Side-chain changes in a minibinder for a deazaflavin-dependent oxidoreductase

The starting design is a 66-residue minibinder that lays an N-terminal loop and two helices against its target, a nitroreductase family deazaflavin-dependent oxidoreductase from the Terrabacteria group.

Target sequence: MPDISDAARRALSSDKTIDITTTGKQTGQPRKTEIWFMYIEGRVFITGTPGQRDWYANLVSNPDFTFHLKESAKIDLTARATPVTEPEERRRVMSAPETEWYRGQATMDQLITGSPMIEVHFD

Starting binder: GEDDYDFDPGVYFDFKRIYMAFARRLARRAAASGEPISEEDRAQLERLRRLYLRLRRMYLRYLRQQ

Co-folded model of the target and the binder:
């Protein structure tokens, strides 16, 4: 779905915390996780410090998920995850002002090599 | 509620690190300038603190279930 409501667009530009509902890689069951997202020049990313994450494994296994806005609006968005695997794009994301916090926690090389990272696309 | 979530400890640890780094940065800035923390920064710190405490409660519950 290329069109999203004005309320959803405003929330993506201002909110920090969401829920996501993914499909469990092993169980096939819905898995709901609270997490935050990055809104970088109109694009939406979910990432973390280096290491394994269940939410990432679930999204690699099944990229379809629900993105739940819950701060300025309460809206469920049908979403699809694309793993960000290219080192240059991972560096671009981790160099953005919105991801500053991660650079204080790990070196850029560690973030590029080991961080889970997906881009979110809405239908 | 909090019981509706599948808890991911990595998310908690990421957020704990971010919250602590923000708090340290604000404390350093205030010490260096002699000025109080701005209203904007104070509001942001409080928002992050609330999320940190929520995630910590969930983490402590997760540990009890292990």

All structures and binding changes here come from a computer model judging predicted interfaces, not from measurement.

In the binder's loop, Y5 and D6 lie along the target strand running from R31 to E34. On the first helix, binder D14 meets target T49 and R53, while binder F15, I18 and F22 cover an aromatic patch that includes target W36 and W101. The second helix reaches target T17 and E34. Each candidate changes the binder and is compared with the running best, initially this design.

The first candidate, R17→F on the first helix, is a better predicted binder. Both side chains rest against target Q105, but nearby, binder F15 gains contact with target T17 and binder A21 with target W101, while binder I18 loses target Y102. Replacing a flexible, charged chain with a flat ring may help the helix settle on the aromatic patch. F17 is carried forward.

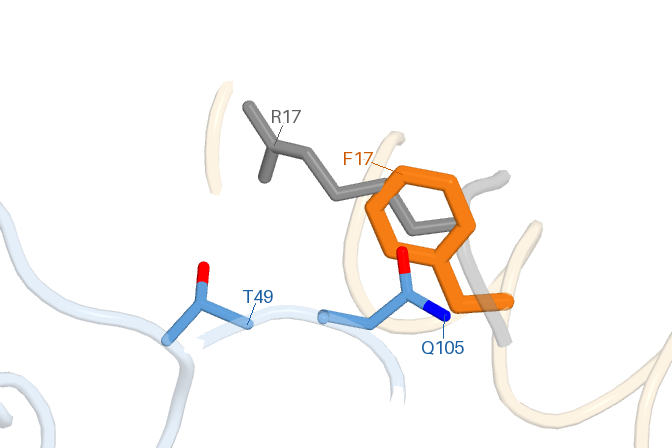
R17→F beside target T49 and Q105, with the old side chain in gray, the new one in orange and target residues in blue. In every panel, a dashed line is a polar contact in that particular model; the discussion ignores those that don't recur across predictions.

On the second helix, L48→M makes little difference in silico. Methionine leans on target W36 just as leucine does. Binder I18 recovers target Y102, and binder F15 gives up target T17. Two nonpolar side chains of similar size seem to serve equally here, and the running best keeps leucine.

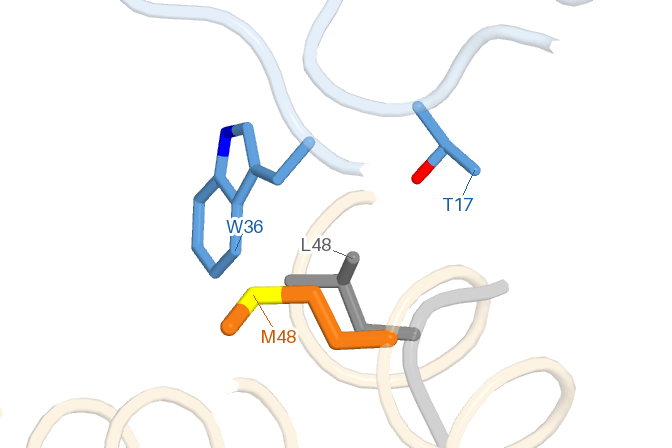
L48→M with target T17 and W36.

L51→P, further along that helix, is expected to help. Leucine touches target T17 and E34, and proline keeps only T17. Elsewhere, binder Y5 gains a hydrogen bond to target K70, and binder I18 regains target Y102. Proline usually strains a helix, so the benefit may come indirectly, through a small shift in how the binder sits. P51 joins the running best.

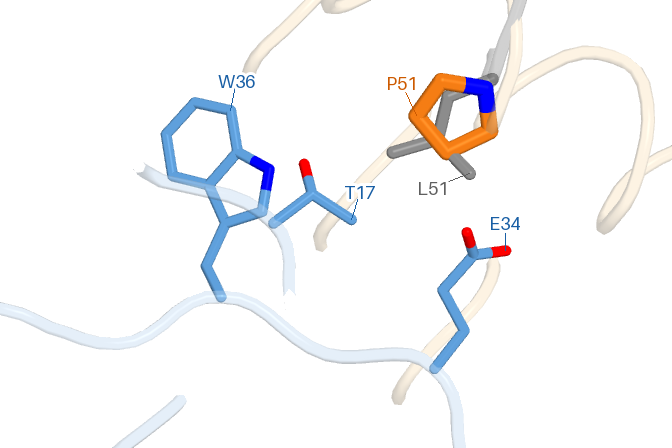
L51→P near target T17, E34 and W36.

With P51 in place, L48→M is tried again and leaves predicted binding about level. Either residue touches target W36, and no other contact shifts. The proline nearby apparently creates no preference for methionine, and the change is set aside.

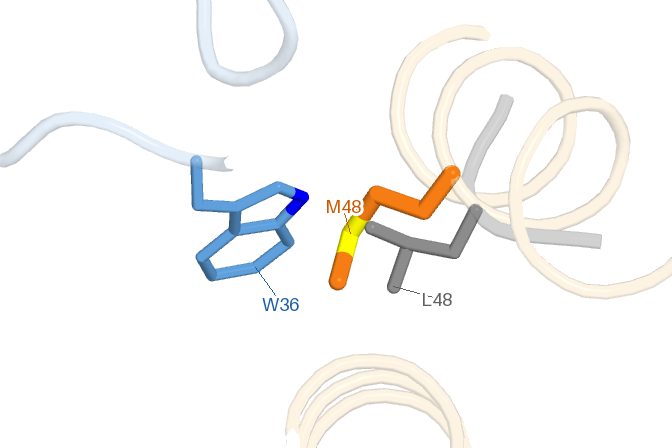
L48→M next to target W36.

Pairing D4→E with D6→Y in the loop is expected neither to help nor to hurt. Position 4 only grazes target K32 with either acid. Binder Y6 stays against target R31, keeps the backbone hydrogen bond with target K32 and adds a hydrogen bond to target D54, while binder D14 loses some contact with target T49. A bond between backbones needs no particular side chain, which may explain the tolerance. Neither change is kept.

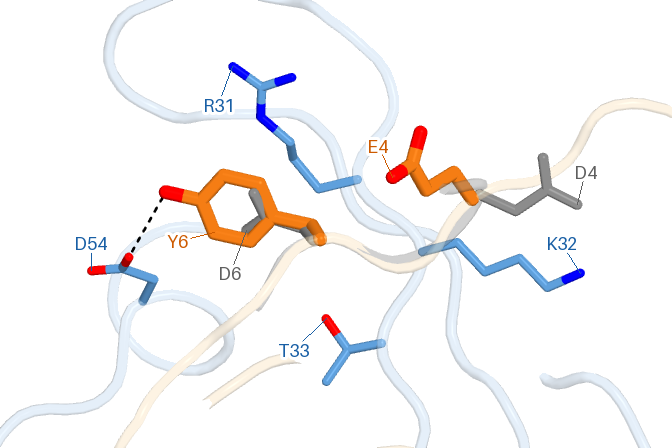
D6→Y and D4→E with target R31, K32, T33 and D54.

D14→T, on the first helix, gives a far poorer predicted binder. Aspartate nestles against target G48 and T49, hydrogen-bonds to both the backbone and side chain of T49, and forms a salt bridge with target R53. Threonine loses all of this and touches target Y102 instead. Its short, branched side chain probably cannot place an oxygen where the target loop needs one. D14 stays.

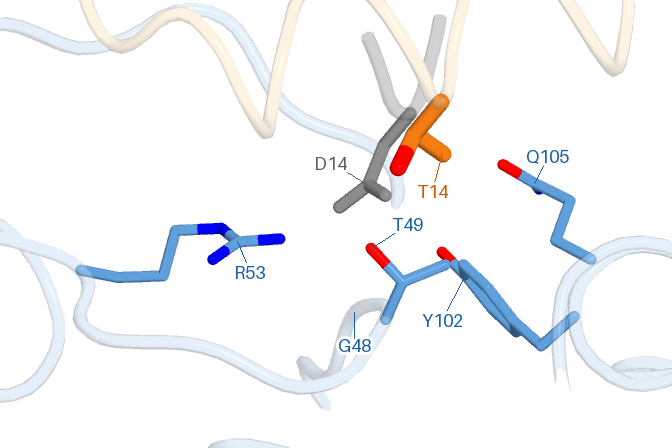
D14→T among target G48, T49, R53, Y102 and Q105.

A candidate combining Y5→E in the loop with F15→L on the first helix underperforms badly in silico. In the running best, Y5 lies along target K32 to E34 and hydrogen-bonds to target D19 and K70, while F15 covers target T17 and E34 to W36. The variant cannot be placed reliably, so its contacts are unknown. Losing both rings and putting an acid near target D19 and E34 are plausible causes, but they cannot be separated. Both changes are dropped.

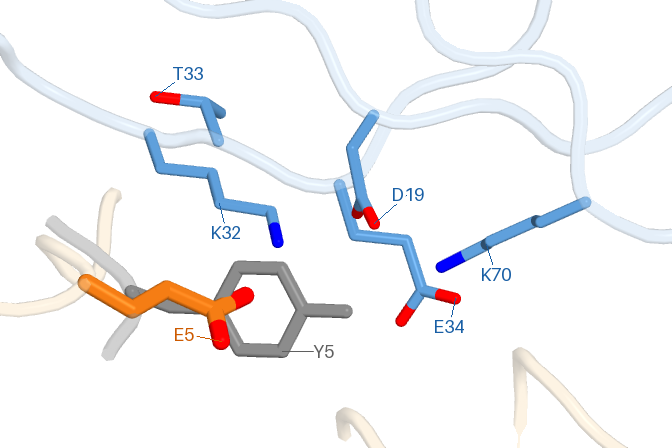
Y5→E with target D19, K32, T33, E34 and K70.

Together, D8→E in the loop and L48→M outperform the running best in silico. Aspartate hydrogen-bonds to the backbone of target D54. The longer glutamate also reaches the backbone of target W55 and lies against target R53 and D54, though it remains near the negative charge of D54. Binder M48 keeps the contact with target W36, and binder R54 settles against target E34. Since L48→M alone is neutral, the extra reach of glutamate is the likelier cause. Both changes are carried forward.

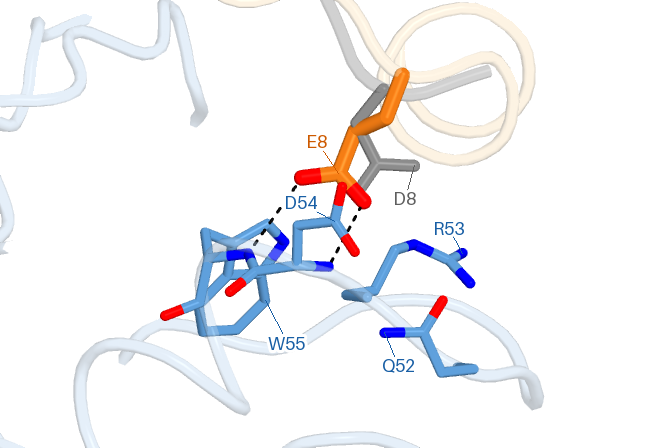
D8→E beside target Q52, R53, D54 and W55.

D14→Q with A21→Q, both on the first helix, is expected to hurt severely. No dependable arrangement of the complex emerges. Glutamine at 14 may be too long for the site that aspartate fills by target T49 and R53, and glutamine at 21 may crowd target W101, where alanine fits. Either or both could be responsible, and the running best stands.

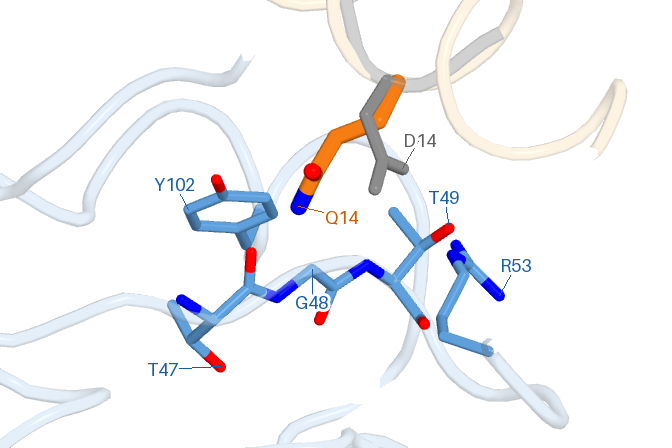
D14→Q, with the variant laid onto the earlier design's pose, near target T47, G48, T49, R53 and Y102.

Making D14→N alongside M48→V yields a comparable predicted binder. Asparagine keeps a hydrogen bond to target T49 but loses the other aspartate contacts, including the salt bridge. Valine still touches target W36, and binder R47 gains bonds to target E71 and the backbone of target S14, which may compensate. Set beside the threonine result, this suggests that aspartate's shape and its bond to T49 matter more than its charge. Neither change is adopted.

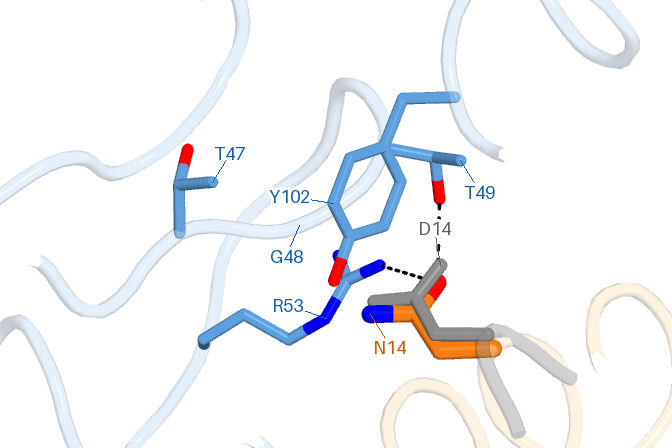
D14→N with target T47, G48, T49, R53 and Y102.

Predicted binding holds steady with F22→V on the first helix and Q44→M on the second. Valine still reaches target W101, so a full ring seems unnecessary there. Binder Q44 only brushes target K16, and methionine finds no lasting partner, leaving little to gain or lose. The running best is unchanged.

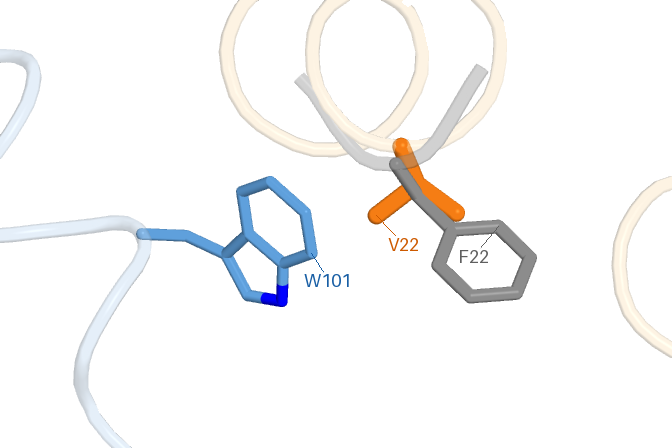
F22→V beside target W101.

M48→Y and L55→H, both on the second helix, make a better predicted binder. Tyrosine takes over the contact with target W36, and histidine rests against target E34, which leucine scarcely reaches. Binder D6 adds a hydrogen bond to the backbone of target K32, while binder I18 loses target Y102. An aromatic partner for tryptophan and a polar neighbor for glutamate both make chemical sense, but neither is tested alone. Both enter the running best.

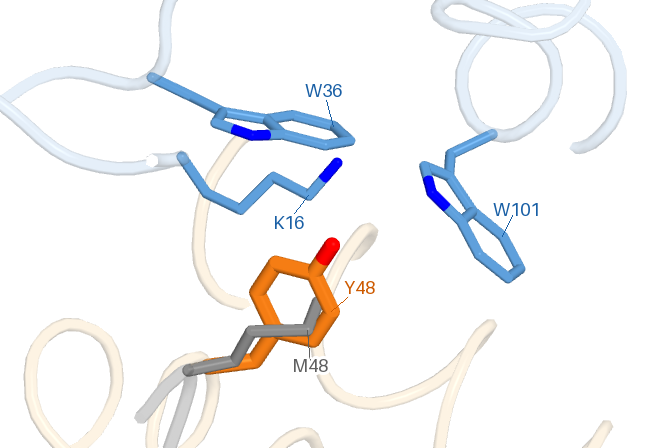
M48→Y with target K16, W36 and W101.

Back in the loop, D6→E performs on a par with the running best in silico. Glutamate preserves the salt bridge to target R31 and the backbone pairing with target K32. It lacks aspartate's additional hydrogen bond to that backbone, which apparently counts for little. D6 is retained.

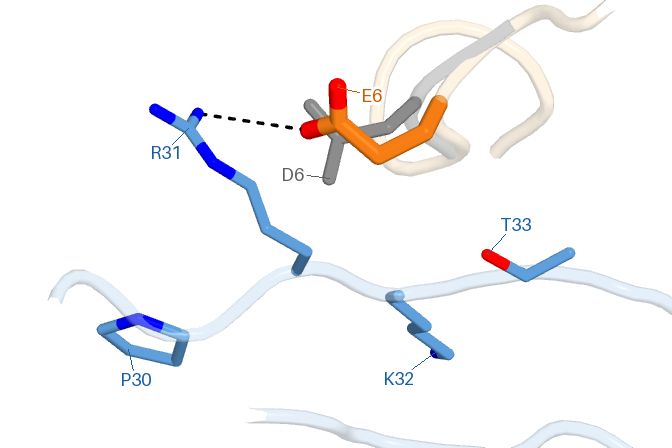
D6→E along target P30, R31, K32 and T33.

The combination of E8→D in the loop and R25→E on the first helix is a poorer predicted binder. The shorter acid at 8 no longer reaches the backbone of target W55. Arginine at 25 forms a salt bridge with target E100 and lies against target W101, whereas glutamate holds neither and may be repelled by E100. Binder D6 also loses its extra bond to target K32. Both changes could contribute, and neither is kept.

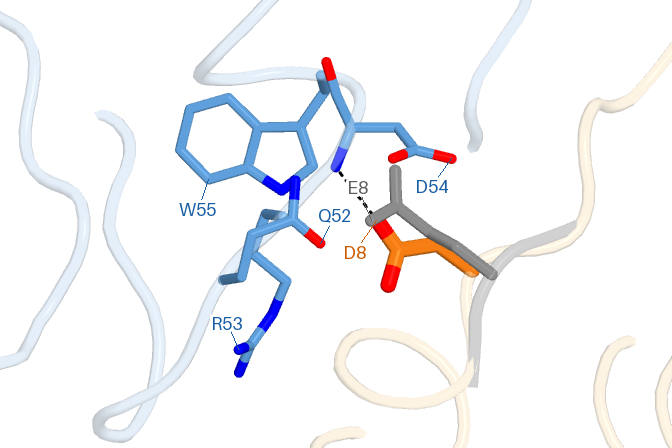
E8→D near target Q52, R53, D54 and W55.

On its own, Y5→T in the loop underperforms in silico. Tyrosine spans target K32 to E34 and hydrogen-bonds to target D19 and K70, while threonine makes no consistent contact. Threonine also has a hydroxyl, but presumably lacks the reach and broad surface that the ring supplies. Y5 remains.

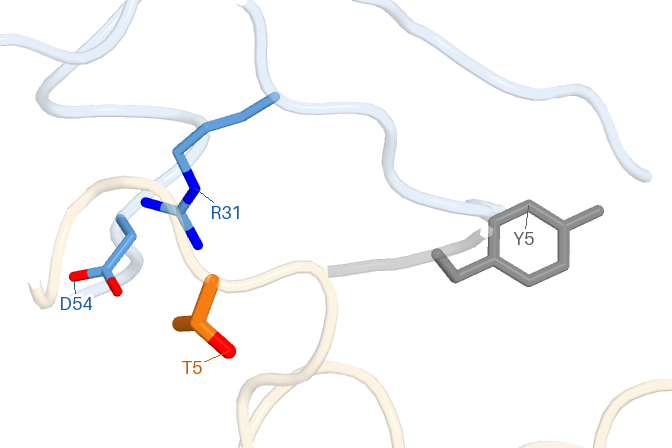
Y5→T, with the old binder laid onto the new pose, near target R31 and D54.

F22→Y on the first helix has no appreciable effect on predicted binding. Either ring sits against target W101, and the added hydroxyl gains no bond to the target. As with valine, simply covering part of the tryptophan seems to be enough. F22 stays.

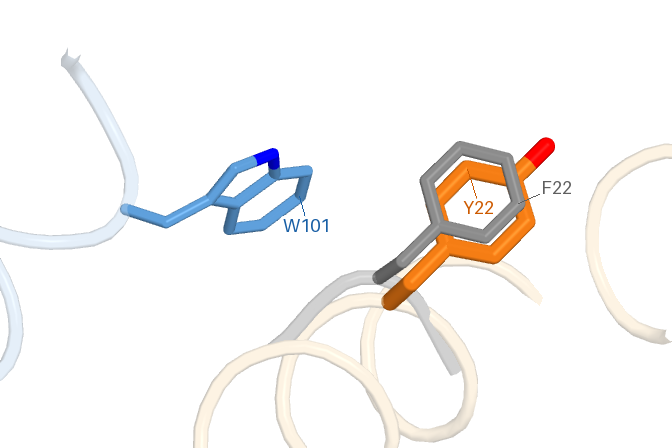
F22→Y next to target W101.

The best design overall carries D8→E, R17→F, L48→Y, L51→P and L55→H. It is a far better predicted binder than the start, and its interface is modelled with confidence.

Final binder: GEDDYDFEPGVYFDFKFIYMAFARRLARRAAASGEPISEEDRAQLERYRRPYLRHRRMYLRYLRQQ

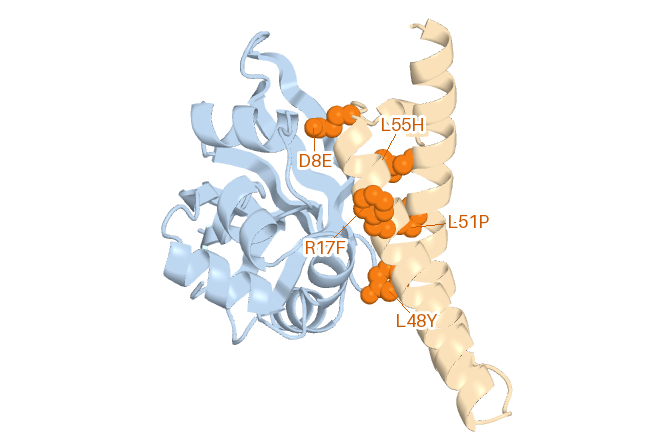
The whole final complex, with the target in pale blue, the binder in pale orange and side chains that differ from the start as orange spheres.

Against this target, the predictions favor a binder with well-placed polar anchors around a nonpolar center. In the binder's loop, they favor tyrosine at 5, spanning the target strand and bonding to target D19 and K70, and probably glutamate at 8, long enough to reach the backbone of target W55. Binder position 14 suits aspartate directed at target T49 and R53, with asparagine tolerated in the one pairing tried.

Around target W36, W101 and Q105, the favored binder offers F15, F17, I18, a small A21 and Y48, with R25 facing target E100. Proline at binder position 51 is favored in this setting, and H55 in company with Y48. Binder positions 4, 6, 22 and 44 accept the alternatives tried, and 48 accommodates several hydrophobic side chains. The predictions argue against threonine at 5 or 14. From paired changes, where the cause is less certain, they also disfavor an acid at 5 with leucine at 15, glutamines at 14 and 21, and a shorter acid at 8 with a reversed charge at 25.